Target, an RES family NAD+ phosphorylase: MRQTPRSQAPSWRLSHRRAFRVAKANYADSVEVLLSGDGAREWGGRFNSPGSRAVYCSTTLSLAALEILVHAPRLNVLPEYRFLEVNVPDWAIEHLDRADLGEDTVALGDRRLGAKGILGFSAPSFVNRFERNLVLNPEHPDFRKLVTHGKIQPFPFDRRLLTR

Starting design, an 87-residue minibinder: MSEGEREEHERMVERAFENFKRSMRQIRDYALSVSEIEEEERRAMIDEIELALRYLLRRMRELGVDDPEIVREAISRYREVKRIVER

The two are predicted to dock like this:
Amino acid sequence: MRQTPRSQAPSWRLSHRRAFRVAKANYADSVEVLLSGDGAREWGGRFNSPGSRAVYCSTTLSLAALEILVHAPRLNVLPEYRFLEVNVPDWAIEHLDRADLGEDTVALGDRRLGAKGILGFSAPSFVNRFERNLVLNPEHPDFRKLVTHGKIQPFPFDRRLLTR
Amino acid sequence: MSEGEREEHERMVERAFENFKRSMRQIRDYALSVSEIEEEERRAMIDEIELALRYLLRRMRELGVDDPEIVREAISRYREVKRIVER
Repeated sequence: MRQTPRSQAPSWRLSHRRAFRVAKANYADSVEVLLSGDGAREWGGRFNSPGSRAVYCSTTLSLAALEILVHAPRLNVLPEYRFLEVNVPDWAIEHLDRADLGEDTVALGDRRLGAKGILGFSAPSFVNRFERNLVLNPEHPDFRKLVTHGKIQPFPFDRRLLTR
Repeated sequence: MSEGEREEHERMVERAFENFKRSMRQIRDYALSVSEIEEEERRAMIDEIELALRYLLRRMRELGVDDPEIVREAISRYREVKRIVER
């Protein structure tokens, strides 16, 4: 039996990492806003202190959904979300194992962010340790050159998750 | 800079160098596997390997990691892959 391969992209593109930036619709008006890191700068995150910019992405849309759901205060009243596919060169991403994270993930992230930091790093998800999140550094001088993206799309949740 | 910070910076460079080597190998293997490379694809491959090399060298400079063997090997791998892509 002969099948046309599902992907015909050049194999050298396997040096790139695909991820998804998901945000509430009212903070997803443009690619610039989605990739600004403003929310992380204002509120901090697992890998950044307030004042540091970071763009939190998940490597799959299902992981992104889980990350939203575990932190939602009420499942039956979720705002609308949108997502943006991003692609980054793998050679510019530091891939961290669980052992690399230690106790102070905020300090670890802060050391990697900012104008003198790296483009980004990946780490196992604390929600699903078998999948990875990707944290991007929007202040990196090569960010706009190295990070490519698709179009902004709606990110719906199944109604059955919302009827609780 | 403390000894712990220097050790962390060296590990970060080592990871970056491993990523660079993997990417050069992937592009090299692809270029060897095909009989022709389309002009736009060739340009994109050459642009990417050059960016990857510059990124690694800048990273080493910014972290204060001075390792002439890494620099020499990175340039050697870049030149090898570029030659293959341009054939």

The binder laid two helices across the site. Both met the target's Trp12 and Trp91. The first also faced a charged patch that included Glu94, Asp100, Arg111 and Arg112, while the second reached a largely hydrophobic surface around Ala92, Leu119, His140 and Leu146.

All structures and binding effects here were computed from models, not measured. Each variant was built from, and compared with, the best design so far, called the reference.

## Variant 1: position 52

Changing alanine 52 to lysine was predicted to impair binding severely. The alanine, on the second helix, had rested against the target's Trp91. The variant could not be placed reliably on the target, so its contacts were unknown, but burying a charge beside that ring was a plausible cost.

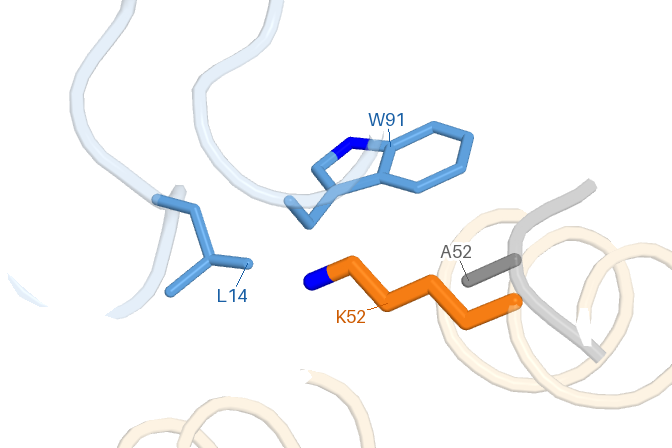
Alanine 52 (gray) to lysine (orange), with the target's Leu14 and Trp91 in blue. Only one of the repeated predictions is pictured each time, with dashes for its possible hydrogen bonds; the description keeps to bonds found in a majority of the models.

## Variant 2: position 48

With glutamate 48 changed to leucine, predicted affinity fell. This second-helix glutamate had hydrogen-bonded to the target's His16 and Trp91. Leucine lay against Trp12 and Trp91, but a hydrocarbon side chain cannot accept hydrogen bonds, and its packing apparently did not make up for them.

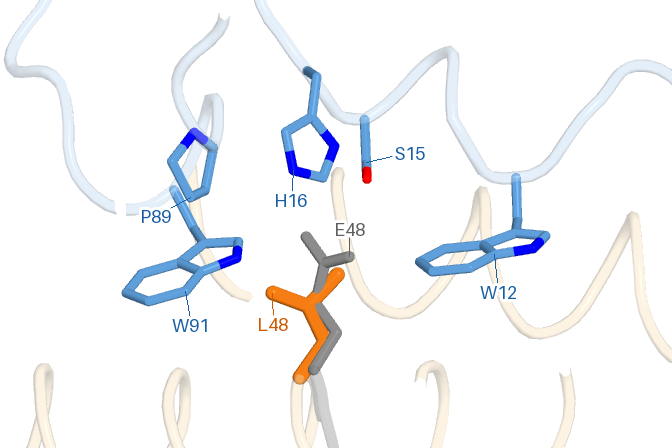
Glutamate 48 to leucine, among the target's Trp12, His16 and Trp91.

## Variant 3: position 58

Arginine 58 to tyrosine left predicted affinity about the same. The arginine had formed a salt bridge from the second helix to the target's Asp142, whereas tyrosine found no lasting partner. The bridge seemed to contribute little, as is common when water competes for both charges.

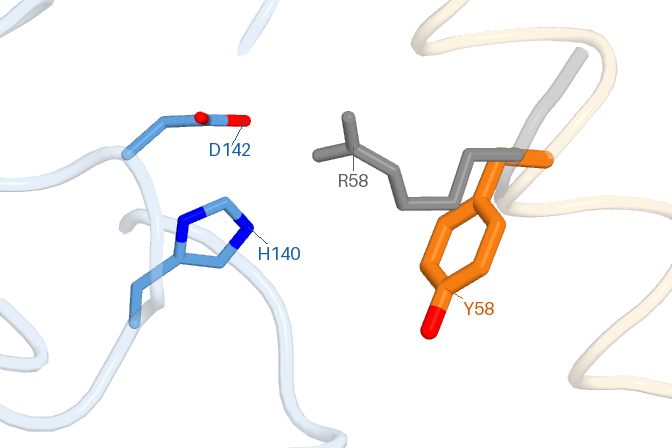
Arginine 58 to tyrosine, with the target's His140 and Asp142.

## Variant 4: positions 8, 23 and 55

Together, glutamate 8 to aspartate, serine 23 to valine and tyrosine 55 to tryptophan were predicted to impair binding. On the first helix, the shorter Asp8 kept a salt bridge to the target's Arg111 but lost the one to Arg112, while Val23 stayed against Trp91 and added Ser15. On the second, Trp55 covered the same surface as tyrosine, without its hydrogen bonds to the backbone of the target's Ala92 and Leu119. Either polar loss could have mattered.

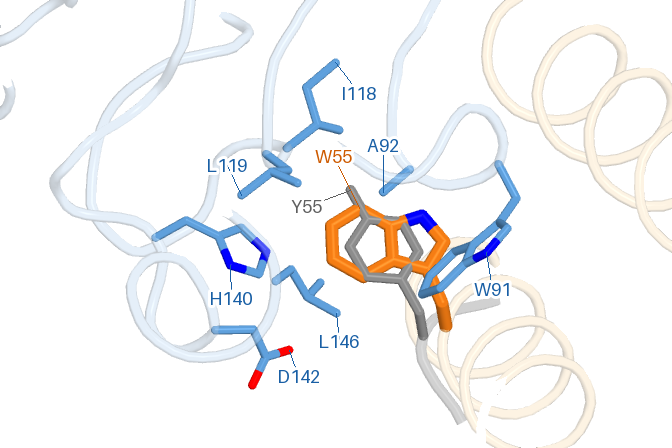
Tyrosine 55 to tryptophan, with the target's Trp91, Ala92, Leu119, His140 and Leu146.

## Variant 5: position 12

Methionine 12 to asparagine lowered predicted affinity. From the first helix, methionine had lain against the target's Arg112, whose long hydrocarbon stem can suit a flexible, nonpolar neighbor. The short, polar asparagine only grazed Glu94. Salt bridges from the binder's Glu8 to Arg111 and Arg15 to Asp100 also disappeared, suggesting that methionine helped seat this end of the helix.

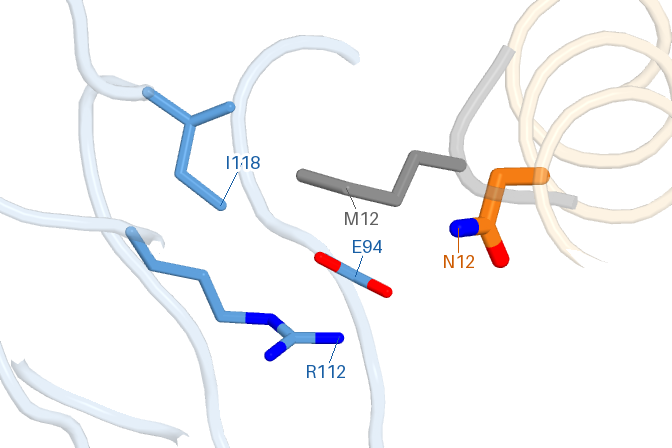
Methionine 12 to asparagine, with the target's Glu94, Arg112 and Ile118.

## Variant 6: position 52

Predicted affinity fell sharply on changing alanine 52 to arginine. The new side chain kept contact with the target's Trp91 and added Leu14, while the binder's Arg22 lost its salt bridge to Asp90. As with lysine, a positive charge in these hydrophobic surroundings probably cost more than any added packing returned.

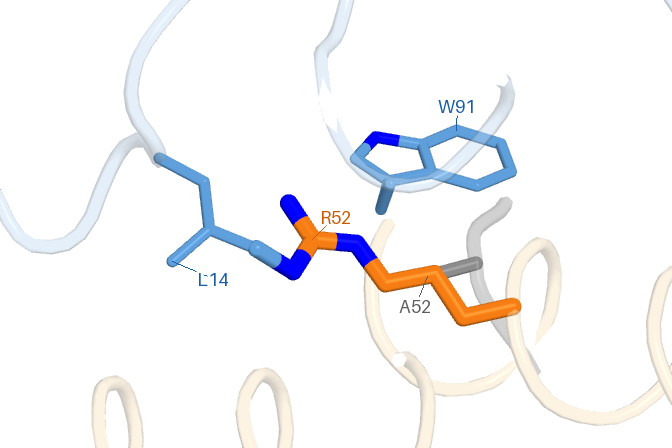
Alanine 52 to arginine, beside the target's Leu14 and Trp91.

## Variant 7: positions 8, 23 and 52

The combination of glutamate 8 to glutamine, serine 23 to arginine and alanine 52 to glycine was predicted to impair binding greatly. No dependable bound arrangement emerged. Glutamine lacked the charge that had paired with the target's Arg111 and Arg112, arginine brought bulk and charge to a position facing Trp91, and glycine, which tends to destabilize helices, removed a methyl group from against that ring. Their effects could not be separated.

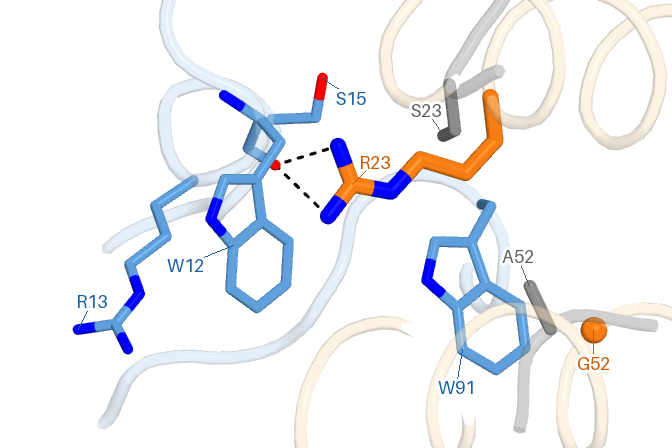
Serine 23 to arginine and alanine 52 to glycine, with the target's Trp12, Arg13, Ser15 and Trp91.

## Variant 8: position 48

Shortening glutamate 48 to aspartate made little difference to predicted binding. Aspartate preserved the hydrogen bonds to the target's His16 and Trp91 and also touched Trp12. The binder's Ile27 lost contact with Trp12, just as in the Leu48 variant, which pointed to the missing hydrogen bonds as the likelier cause of that earlier decline.

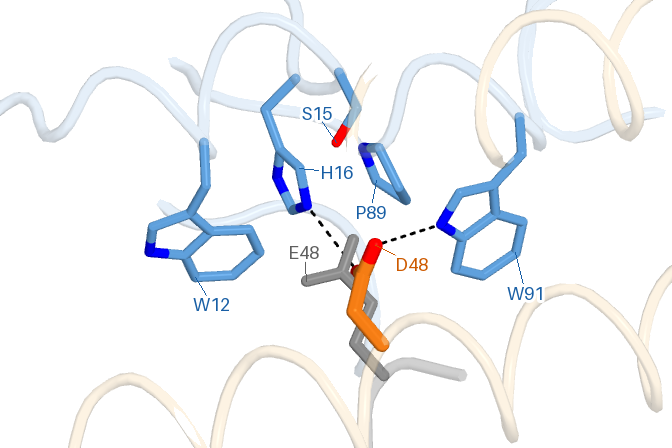
Glutamate 48 to aspartate, among the target's Trp12, His16 and Trp91.

## Variant 9: position 54

Predicted affinity held steady when arginine 54 was changed to tyrosine. Neither side chain engaged the target consistently from this second-helix position, so the exchange of a charge for a ring had little to act on.

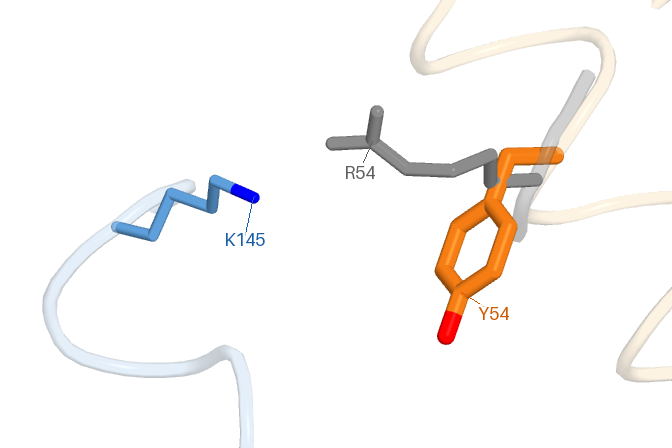
Arginine 54 to tyrosine, with the target's Lys145.

## Variant 10: positions 27, 30 and 48

Isoleucine 27 to leucine, tyrosine 30 to phenylalanine and glutamate 48 to aspartate were jointly neutral for predicted binding. Both first-helix residues stayed on the target's Trp12, with Leu27 adding Ser15 and Phe30 adding Pro10. Asp48 retained the hydrogen bonds to His16 and Trp91, although the binder's Glu41 lost its bond to Trp12. These conservative substitutions largely preserved the interface chemistry, and the starting design remained the reference.

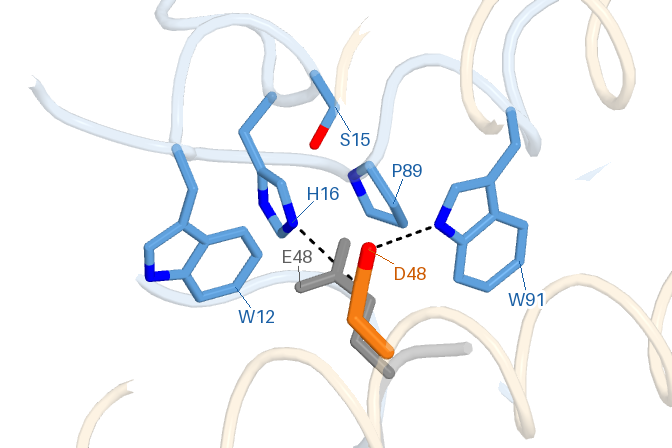
Glutamate 48 to aspartate in the combined variant, with the target's Trp12, His16 and Trp91.

## Variant 11: position 45

Methionine 45 to leucine was predicted to improve binding. Methionine had touched the target's Trp12 from the second helix, but leucine made no persistent contact. The binder's Ile27 and Tyr30 also came off that ring, and Glu41 lost its hydrogen bond to it. The contacts did not explain the gain. This variant became the reference, carrying Leu45 forward.

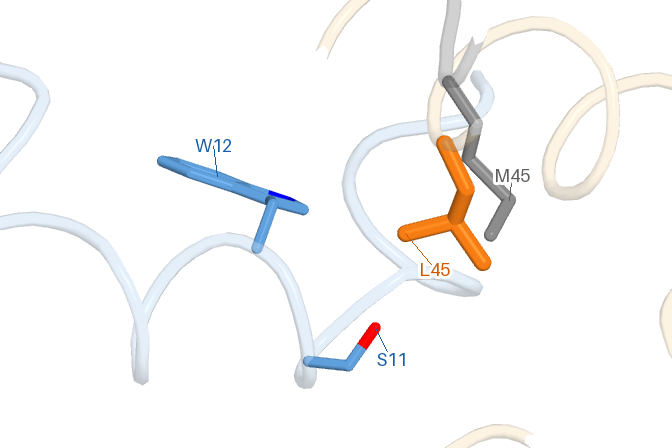
Methionine 45 to leucine, with the target's Ser11 and Trp12.

## Variant 12: positions 22, 26 and 52

Changing arginine 22 to asparagine, glutamine 26 to alanine and alanine 52 to tyrosine left predicted affinity level with the reference, which was retained. The first helix gave up a salt bridge to the target's Asp90 and a hydrogen bond to the Ser15 backbone. Tyr52 settled against Leu14 and Trp91, and the binder shifted, bringing its Ser23 and Ile27 onto Leu14 too. A large, uncharged residue could thus fit at position 52 in this setting, suggesting that size alone had not been the trouble with lysine and arginine.

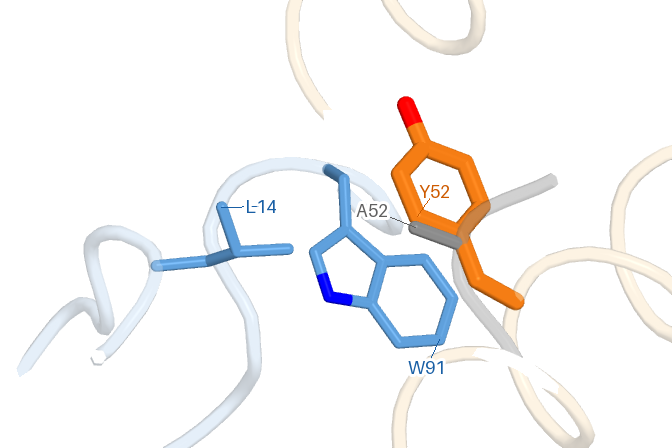
Alanine 52 to tyrosine, beside the target's Leu14 and Trp91.

## Variant 13: positions 40, 41 and 51

With glutamate 40 to leucine, glutamate 41 to asparagine and leucine 51 to isoleucine, all on the second helix, predicted affinity fell steeply. Position 40 stayed clear of the target, and Asn41 leaned on its Pro10, which glutamate had only brushed. Ile51 kept contact with the target's Trp91 but lost Lys145. Isoleucine branches closer to the backbone and may have fitted less well, though removing two negative charges could also have contributed.

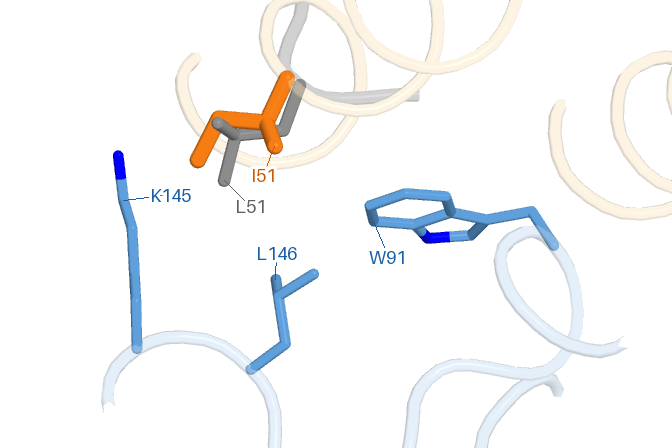
Leucine 51 to isoleucine, with the target's Trp91, Lys145 and Leu146.

## Variant 14: positions 19, 41 and 59

Asparagine 19 to arginine, glutamate 41 to aspartate and arginine 59 to lysine together raised predicted affinity. On the first helix, Asn19 had hydrogen-bonded to the backbone of the target's Ile93. Arg19 bonded to the backbone of Trp91 and also lay against that residue, a dual role suited to a long side chain with a polar tip. Asp41 still only skimmed the target's Pro10. Lys59 rested on Gly117, giving up arginine's contact with Ile118 and its bond to the Lys116 backbone.

The binder moved, bringing its Met12, Ala44 and Leu51 onto the target's Ile118, Trp12 and Leu146 respectively, and losing salt bridges to Asp90 and Asp100. The added hydrophobic contact may have helped, but no single substitution could be credited. All three entered the new reference.

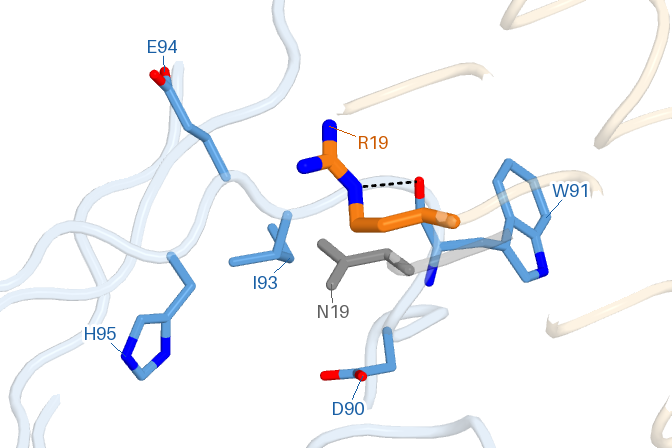
Asparagine 19 to arginine, with the target's Asp90, Trp91, Ile93 and Glu94.

## Variant 15: position 59

Trimming lysine 59 to alanine was predicted to improve binding. Lysine had pressed on the target's Gly117 from the second helix, whereas alanine made only glancing contact with Gly117 and Ile118. The binder's Arg15 also regained its salt bridge to Asp100. A small, helix-favoring residue may have sat more easily beside this target loop, which carried its own positive charge at Lys116. Ala59 was kept in the reference.

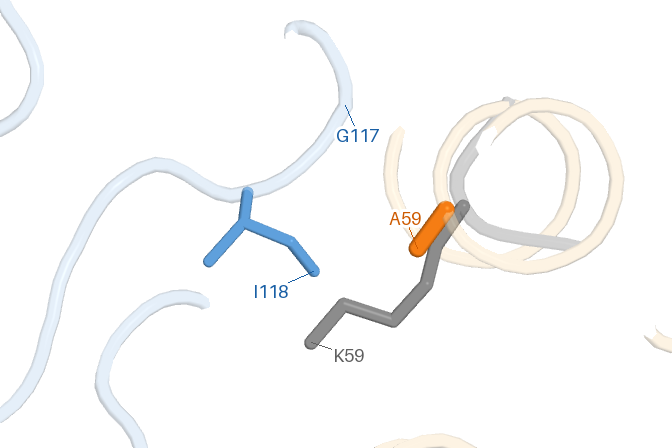
Lysine 59 to alanine, beside the target's Gly117 and Ile118.

## Variant 16: positions 12, 38 and 55

Methionine 12 to glutamine, glutamate 38 to glutamine and tyrosine 55 to histidine brought a large fall in predicted affinity. The binder's placement became uncertain, so only the old contacts offered clues. Glu38, in a loop, had no regular partner, while Met12 had supplied nonpolar contact with the target's Arg112 and Ile118. Histidine was probably too short to reproduce tyrosine's bonds to the Ala92 and Leu119 backbone. Positions 12 and 55 were therefore the likelier causes.

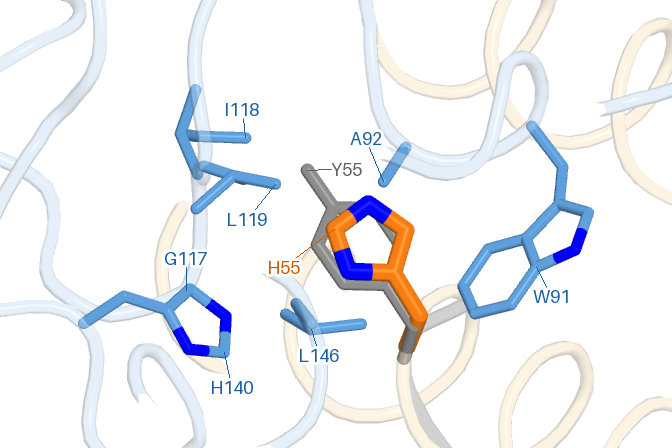
Tyrosine 55 to histidine, laid onto the earlier design's pose, with the target's Trp91, Ala92, Leu119 and His140.

## The resulting design

The best design overall came from variant 15: MSEGEREEHERMVERAFERFKRSMRQIRDYALSVSEIEEEDRRALIDEIELALRYLLRAMRELGVDDPEIVREAISRYREVKRIVER

It carried asparagine 19 to arginine, glutamate 41 to aspartate, methionine 45 to leucine and arginine 59 to alanine, and its predicted affinity was far above that of the start. In its confidently modelled interface, Arg19 hydrogen-bonded to the backbone of the target's Trp91 and Ile93, Asp41 paired with Arg6, and Leu45 now lay against Trp12. The binder's Glu62 and Leu63 met the target loop from Lys116 to Ile118.

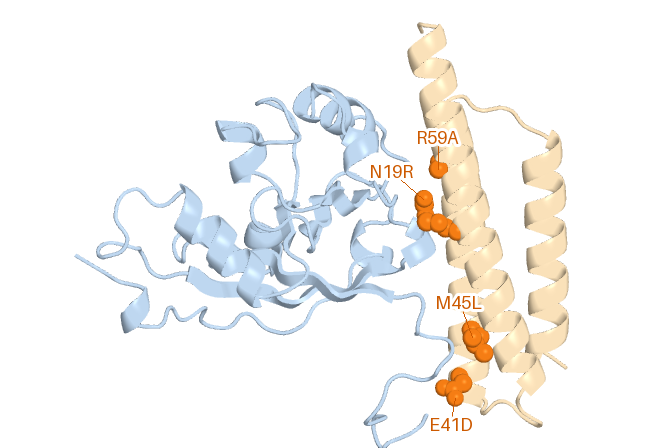
The final complex, with the target in pale blue, the binder in pale orange and side chains that differ from the start as orange spheres.

The predictions favored a binder that enclosed the target's Trp91 with both nonpolar packing and well-placed hydrogen bonds. Single substitutions supported a carboxylate at binder position 48, long or short, along with methionine at 12, leucine at 45 and a small, uncharged residue at 59. Tyrosine at 55, leucine at 51 and arginine at 19 completed the surface around Trp91, though the evidence for them came only from combined substitutions. Positions 54 and 58 were tolerant, each accepting tyrosine. The changes to avoid were a short polar residue at 12, a hydrocarbon side chain at 48 and, most clearly, a positive charge at 52, where alanine was sufficient.